Fitting a minibinder to a bacterial N-acetyltransferase domain-containing protein

A surface that mixes aromatic and aliphatic side chains with charged groups and exposed backbone poses a double problem. A binder has to cover the greasy parts while giving the polar groups partners to replace the water they lose. The site considered here, on a bacterial N-acetyltransferase domain-containing protein, is such a surface, and the binder is a 65-residue minibinder. All structures and binding effects below are computational predictions, not experimental measurements.

Target sequence: MDMERSIVLKDGRTVHIRPLVPTDIEASLAFFSGLDPEERRYLRRDVTLPEVIEERIRENDSCEVERLVAVHDEQIVADGSFERERYGWGEKIAQIRLIVAPDFRRSGLGTALARLLYVIAHQHDVARINVRMLRPQAQARDIFRQLGFREEFVLPDHVRDLEGKLQDLILMRCELSNLAEGELERGSGD

Starting binder sequence: EKLLRINLLIFADGDKEAAREFAEYLIEEGLVDEESYDEEENVIYLTKEKLPKLEKFLEKFEAEN

Backbone model:
Amino acid sequence: MDMERSIVLKDGRTVHIRPLVPTDIEASLAFFSGLDPEERRYLRRDVTLPEVIEERIRENDSCEVERLVAVHDEQIVADGSFERERYGWGEKIAQIRLIVAPDFRRSGLGTALARLLYVIAHQHDVARINVRMLRPQAQARDIFRQLGFREEFVLPDHVRDLEGKLQDLILMRCELSNLAEGELERGSGD
Amino acid sequence: EKLLRINLLIFADGDKEAAREFAEYLIEEGLVDEESYDEEENVIYLTKEKLPKLEKFLEKFEAEN
Repeated sequence: MDMERSIVLKDGRTVHIRPLVPTDIEASLAFFSGLDPEERRYLRRDVTLPEVIEERIRENDSCEVERLVAVHDEQIVADGSFERERYGWGEKIAQIRLIVAPDFRRSGLGTALARLLYVIAHQHDVARINVRMLRPQAQARDIFRQLGFREEFVLPDHVRDLEGKLQDLILMRCELSNLAEGELERGSGD
Repeated sequence: EKLLRINLLIFADGDKEAAREFAEYLIEEGLVDEESYDEEENVIYLTKEKLPKLEKFLEKFEAEN
């Protein structure tokens, strides 16, 4: 499936969605550094560090990770990731992460990127998508709820944010197979 | 034959009416029959080989919408 495309947003701006590549180190740093510090606080890693960005790019060479960026005027304006385990307990489960630049929120970009990652998950025979967020990320939670993800768990005081404060972890899920049919589970045995 | 459970809210920006309209479009175009559409859950069921066609129909639907 071709993951590269150009789309026209609701406000008329054109963005190009494509895989994250090694030449994106500086653009990726600029993107994450341009986010509100409070928003960066709740990310899993300190994305203002070049070595973290380099590692994220190297991970995109694996068959378990696909990272996409949206580009407008040669700047990265959104970052989306798909991660799955090919073997073991989680072989049919994937994780998605989305981050959209403030100027591009409510433009349809976030849902377009989410849709592409959703299709990628189906292409990899994923049965379930998880989205993880910290409780203060209320906007992200509302977006995924609106897209039909269900809030499955709240784990109180589960992780520390990048400022060291304990935060609740929220897990939301979307089912890609109909478990009631039974047919979708028979090929997933250990 | 394996059926994919396709959440139409993801294709309609969370808009339930738009999801229903997209489902009706897919039925009219022949990609999905009515028995494969669950309006209450905003879901269609289709085979994996039809997934590339779904993306094409979405592009057409968005262009017309």

In the starting model, the binder's first strand hydrogen bonds to the target's L176 and Y118. On its first helix, L9, I10 and F11 cover a patch formed by the target's L147, R115, Y118 and V119, and its third helix reaches the target's H122 and D125. Each design makes several substitutions in the baseline, meaning the best binder so far.

The first design carries K2Q, F11Y and E55D, and it is predicted to bind less strongly than the baseline. The binder's F11 lies against the target's R115, Y118 and V119, whereas tyrosine loses both V119 and the backbone hydrogen bond to R115. The shorter D55 also leaves the target's V119, and Q2 gives up the target's L184. Uncovering nonpolar surface may be the cost, and the starting binder remains the baseline.

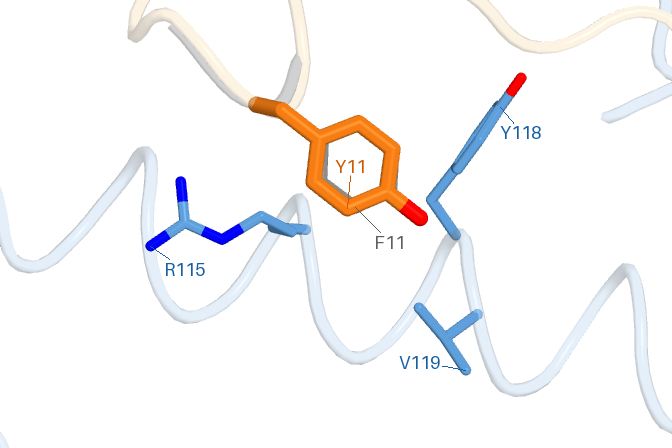
F11Y beside the target's R115, Y118 and V119, with the old side chain gray, the new one orange and target residues blue. The close-ups each come from a single predicted structure, whose polar contacts are dashed; only those that persist from model to model count as bonds in the text.

Swap in N7H, L51F and P52N, and the model gives a stronger binder. The binder's H7 trades asparagine's hydrogen bond to the backbone of target L147 for one to the backbone of target E175. Its ring also rests on the target's Y118 and C174 and hydrogen bonds to that tyrosine. F51 meets the target's H122 as leucine did, and position 52 makes no lasting contact. The new rings plausibly fill the interface better, though their effects cannot be separated. All three substitutions enter the baseline.

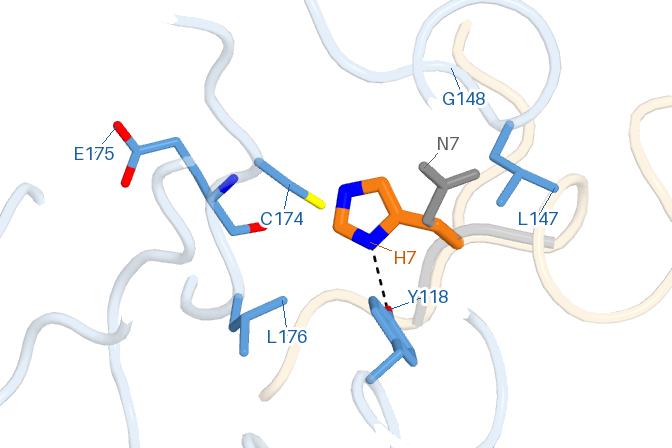
N7H among the target's Y118, L147, C174 and E175.

With L3K, L4R, I6V and E21K in place, the binder is predicted to outperform the baseline by a wide margin. Where L4 simply leans on the target's H122, R4 also hydrogen bonds to it, lies along the target's D125 and bonds to the backbone of target V126. A long side chain tipped with hydrogen bond donors seems suited to this polar rim. Meanwhile K3 loses backbone bonds to the target's N178, V6 only grazes the target, and position 21 has no stable contact. R4 is a tempting but unproven explanation, and all four substitutions are carried forward.

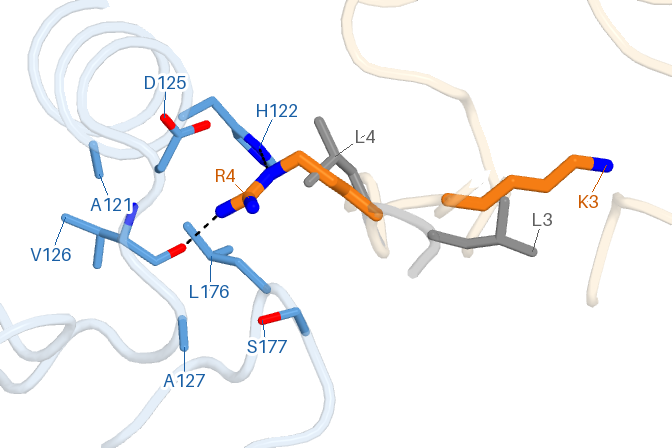
L4R and L3K near the target's H122, D125 and V126.

The modelled grip of the R4Q, I10E, F11Q and L58F design is far looser than before. No reliable bound arrangement emerges, so only the old contacts offer clues. The binder's I10 and F11 together cover the target's R115, Y118, V119 and L147. Polar replacements would have to shed water against largely nonpolar atoms, a likely penalty. The baseline stays.

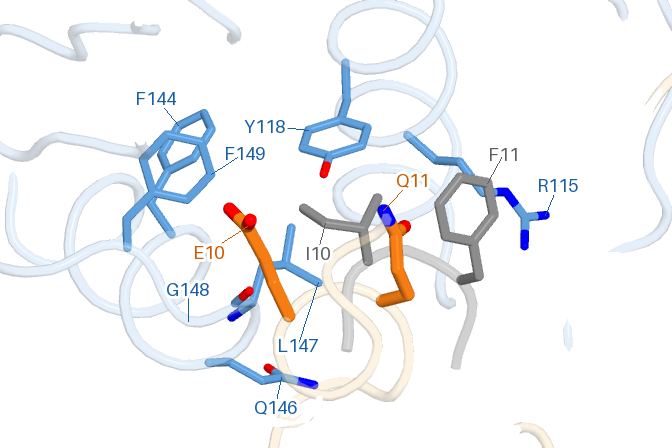
F11Q and I10E, overlaid on the baseline pose, with the target's R115, Y118 and L147.

With R4L, R5K, G14H and K48R introduced, predicted affinity falls sharply. The binder's L4 merely brushes the rim where arginine made hydrogen bonds. K5 keeps the backbone pairing with target L176 but loses the bond to target E175, while R48 retains the salt bridge to target D125. H14 gains contact with the target's Q146 and L147, yet the binder's L9 and D13 let go of target L147 and T111. A new contact may be worth little if it displaces others, and the design is set aside.

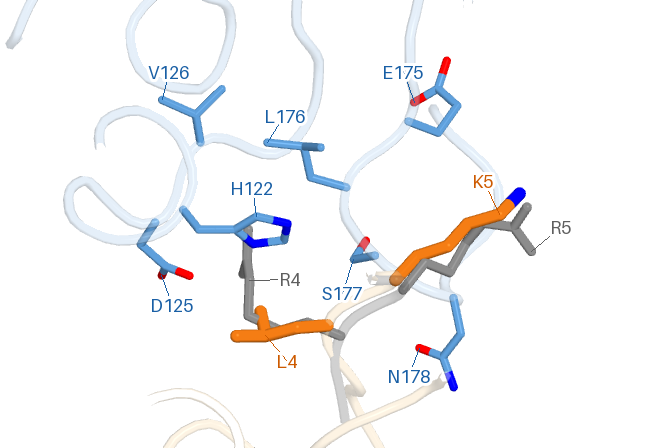
R5K and R4L with the target's H122, D125, E175 and L176.

The computed verdict on V6F, I10V and F11A is greatly reduced binding. The model cannot place this binder with confidence. Its positions 10 and 11 remain nonpolar but shrink, which suggests that covering the target's Y118 takes bulk as well as greasiness. The large ring at binder position 6 could also crowd the strand. None is kept.

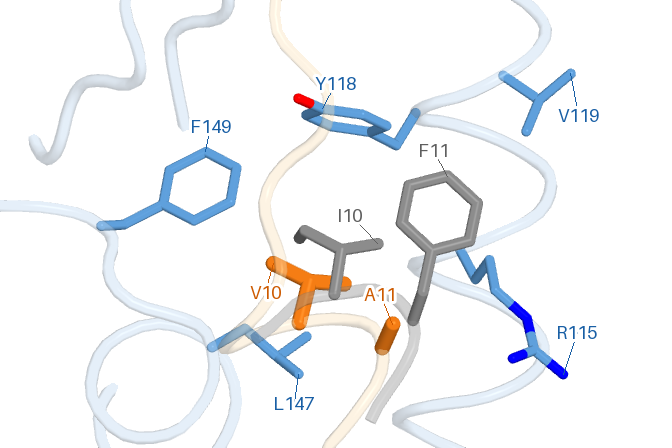
I10V and F11A, overlaid on the baseline pose, with the target's R115, Y118 and V119.

Assessed for binding, the R4H, H7N and D33K design is predicted to hold the target about as strongly as the baseline. H4 still touches and hydrogen bonds to the target's H122, N7 returns to the backbone of target L147, and position 33 makes no steady contact. The binder's K3 gains backbone bonds to target N178, perhaps offsetting the losses. Neither R4 nor H7 therefore looks indispensable, but the baseline is unchanged.

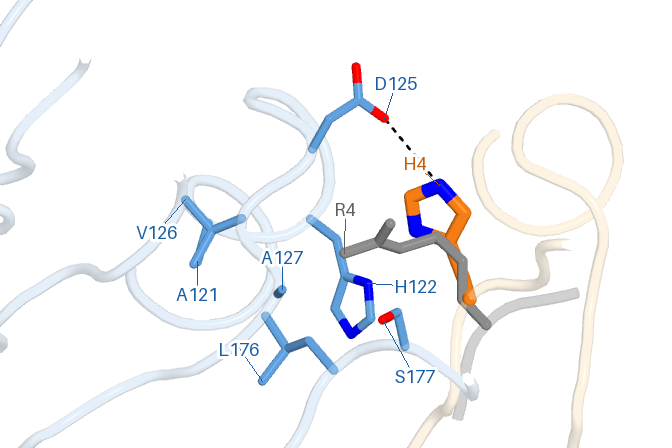
R4H beside the target's H122, D125 and V126.

Swap in R4K, L9S, E41Q and F51Y, and the binder ends up far weaker in the prediction. With no trustworthy pose, the reasons are inferred from the baseline. Serine offers little to replace L9 against the target's L147, glutamine cannot make E41's salt bridge to target R150, and tyrosine adds a hydroxyl where F51 meets the target's V119 and H122. Lysine keeps R4's charge but not its hydrogen bonding geometry. The baseline stands.

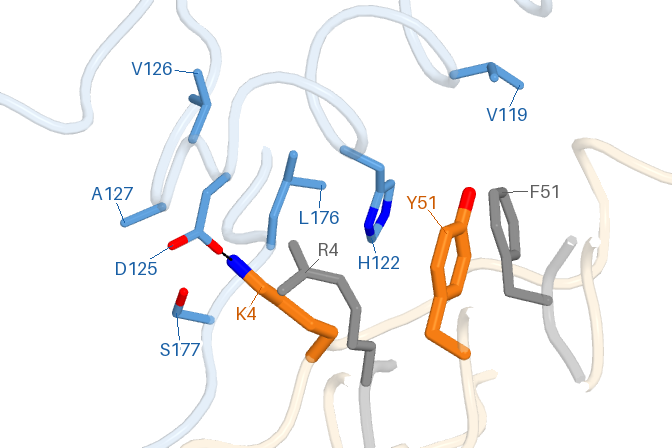
R4K and F51Y with the target's V119, H122 and D125.

With R5Q, D13E and F51A in place, the binder is expected to underperform the baseline badly. Its position on the target is uncertain. Alanine removes the ring covering the target's V119 and H122, while the other substitutions may disturb hydrogen bonds from binder R5 to target E175 and from binder D13 to target T111. These are dropped.

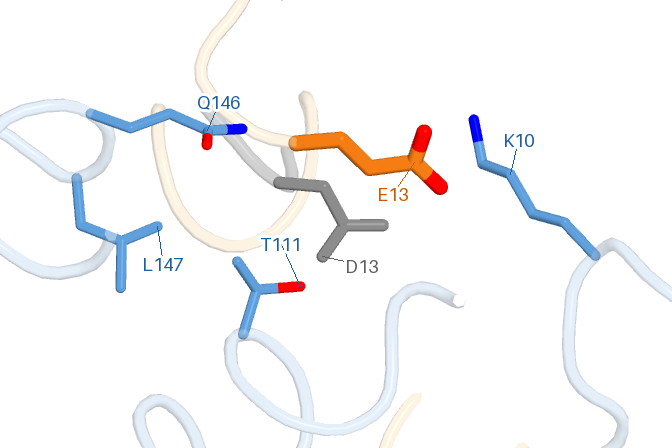
D13E, overlaid on the baseline pose, near the target's K10 and T111.

The predicted grip of the K48S, E55F and E62F design is much looser than before. The new rings do find partners, F55 on the target's V119 and H122 and F62 on the target's R115. However, the binder shifts, and its F51 leaves target V119. The salt bridges from binder K48 to target D125 and from binder E55 to the target's own R5 also disappear. Extra hydrophobic contact apparently does not repay these losses, so the baseline holds.

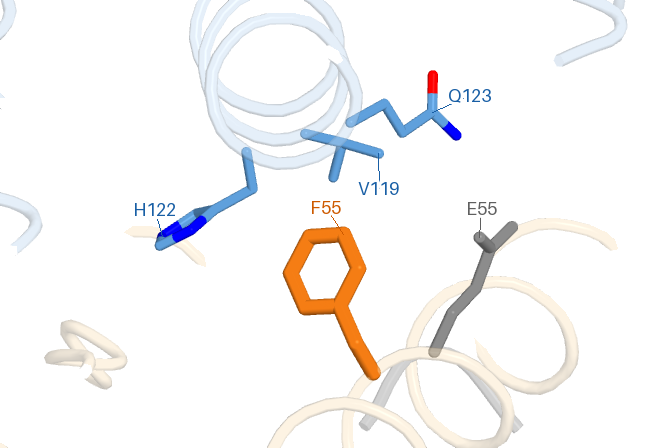
E55F with the target's V119, H122 and Q123, the baseline binder overlaid on the new pose.

With F51Y, E55K, L58I and E62R introduced, computed affinity drops steeply. No dependable complex is found, but charge offers an explanation. The binder's E55 pairs with the target's R5, and its E62 sits at the edge of target R115, so both reversals would bring positive charges together. The substitutions at binder positions 51 and 58 may contribute too, and none is retained.

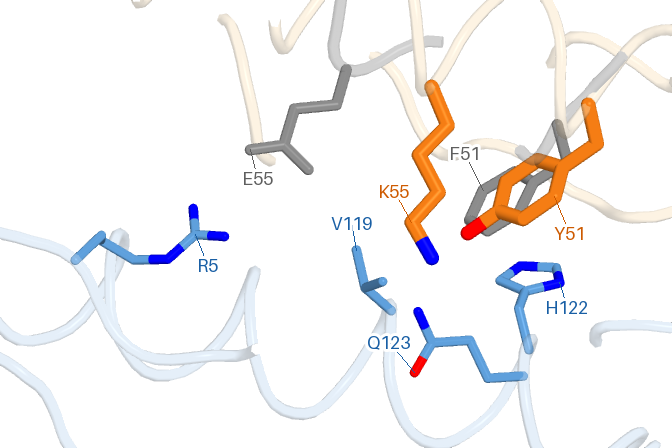
F51Y and E55K, overlaid on the baseline pose, with the target's R5, V119 and H122.

The verdict on I10L, G14W and F51K is a large predicted loss of binding. The pose is unresolved. Lysine would put a charge where the binder's F51 covers target V119, and tryptophan demands room beside the target's Q146 and L147, where glycine needs almost none. Either could outweigh the subtler change at binder position 10. The baseline is kept.

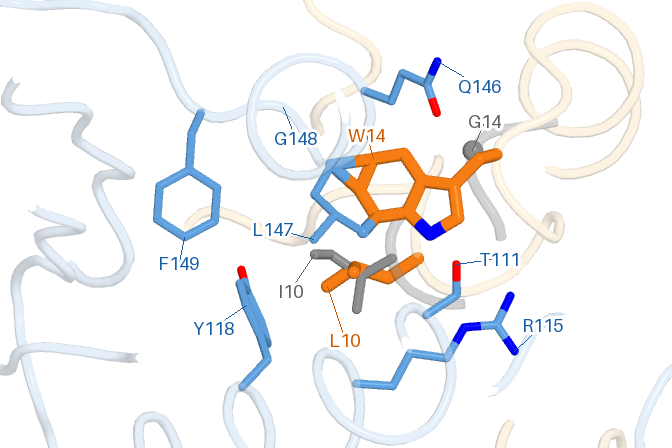
I10L and G14W with the target's Y118, Q146 and L147.

When K2T, H7N and I10L are assessed together, the design is predicted to bind less strongly than the baseline. T2 exchanges a salt bridge with target E183 for contact with target L179, and N7 gives up histidine's fit against the target's Y118 and C174. L10 still covers the target's Y118 and L147, but binder F51 loses target V119 and binder E55 loses target R5. Since H7N also appears in a design that matches the baseline, it is hard to blame alone. This design is not adopted.

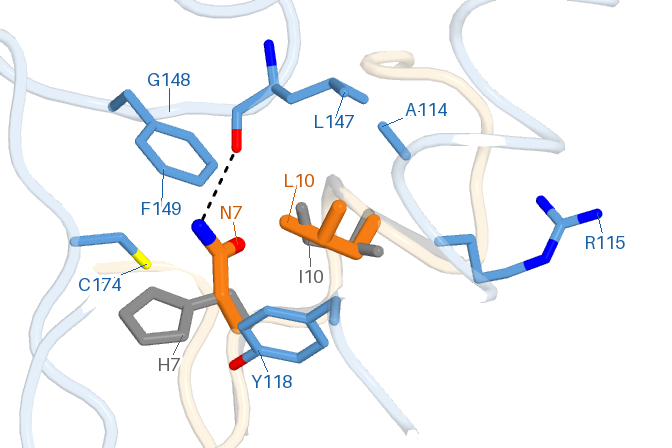
I10L and H7N among the target's A114, Y118, L147 and C174.

Swap in I10Q, D13L and K48R, and a much weaker binder is predicted, with no well-defined placement. Glutamine puts a polar amide against the target's Y118 and L147, while leucine cannot make D13's hydrogen bond to target T111. Polarity thus seems mismatched at both spots, whereas R48 at least preserves the charge facing target D125. The baseline remains.

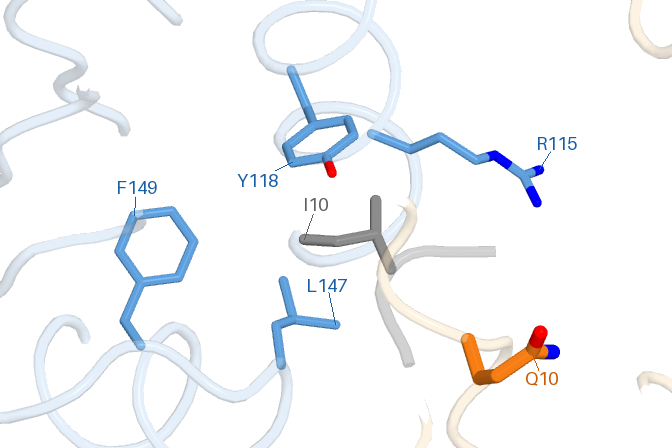
I10Q, overlaid on the baseline pose, with the target's R115, Y118 and L147.

With R5S, L9A, E41P and K48M in place, the modelled binder falls far short of the baseline. It settles into no convincing pose. The substitutions remove the charges that pair with the target's R150 and D125 and trim the side chains resting on the target's L176 and L147. The damage may well be cumulative, and nothing is carried forward.

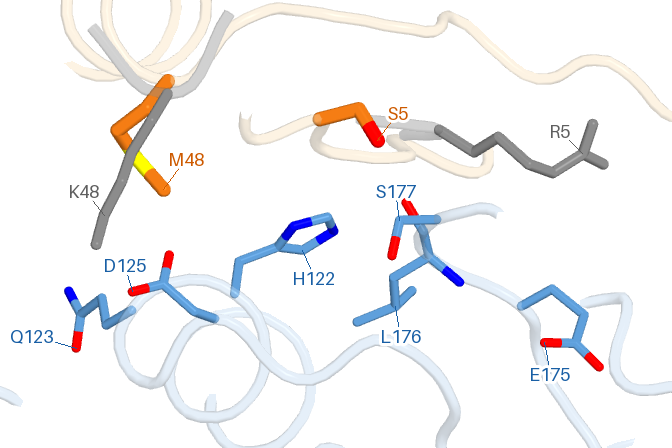
R5S and K48M, overlaid on the baseline pose, with the target's D125, E175 and L176.

The R5Q, L9D and F11W design has a far looser computed grip than the baseline. Its contacts cannot be read reliably. Aspartate would press a charge against the target's L147, tryptophan may be too large for F11's place by target Y118 and V119, and glutamine may miss the backbone of target E175. The baseline is unaltered.

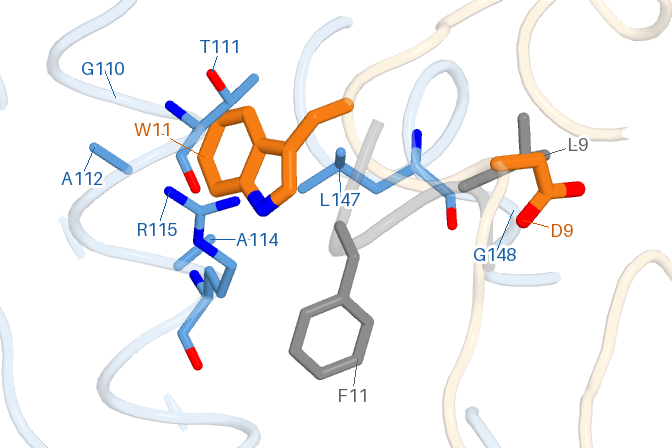
F11W and L9D, overlaid on the baseline pose, near the target's T111, R115 and L147.

With R4V, R5L, D13N and E41N introduced, expected affinity falls a long way. The binder's L5 preserves the backbone pairing with target L176, and N13 hydrogen bonds to the target's T111, R115 and Q146. But V4 only skims target H122, N41 loses target R150, and the binder's F51 and E55 part from target V119 and R5. Backbone pairing seems insufficient without the surrounding side-chain contacts, and these substitutions are discarded.

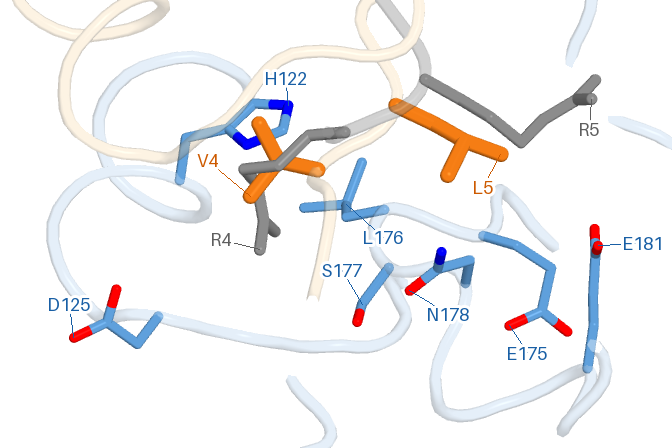
R5L and R4V with the target's H122, D125, E175 and L176.

The best design overall combines L3K, L4R, I6V, N7H, E21K, L51F and P52N. It is predicted to bind far better than the starting binder, with a confidently modelled interface.

Final binder sequence: EKKRRVHLLIFADGDKEAARKFAEYLIEEGLVDEESYDEEENVIYLTKEKFNKLEKFLEKFEAEN

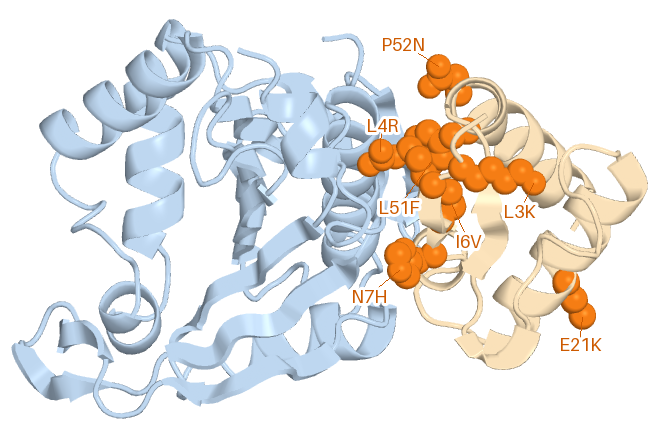
The whole final complex, with the target pale blue, the binder pale orange and side chains that differ from the start as orange spheres.

The predictions favor a nonpolar center made of the binder's L9, I10, F11 and F51, covering the target's L147, Y118, V119 and neighboring R115 and H122. Beside it, they favor a strand whose R5 pairs with the backbone of target L176 and bonds to that of target E175. Binder position 4 does best with a side chain that hydrogen bonds to target H122, such as arginine or histidine. Histidine suits binder position 7, although asparagine can serve in some combinations.

Around the edge, the favored design matches polar partners: binder D13 with target T111, and binder K2, E41, K48 and E55 with target E183, R150, D125 and R5, respectively. The predictions disfavor designs that shrink the central side chains or make them polar, remove or reverse those edge charges, or put bulk at binder G14. Because every substitution comes in a group, these preferences are inferences from combinations, best supported where different designs point the same way.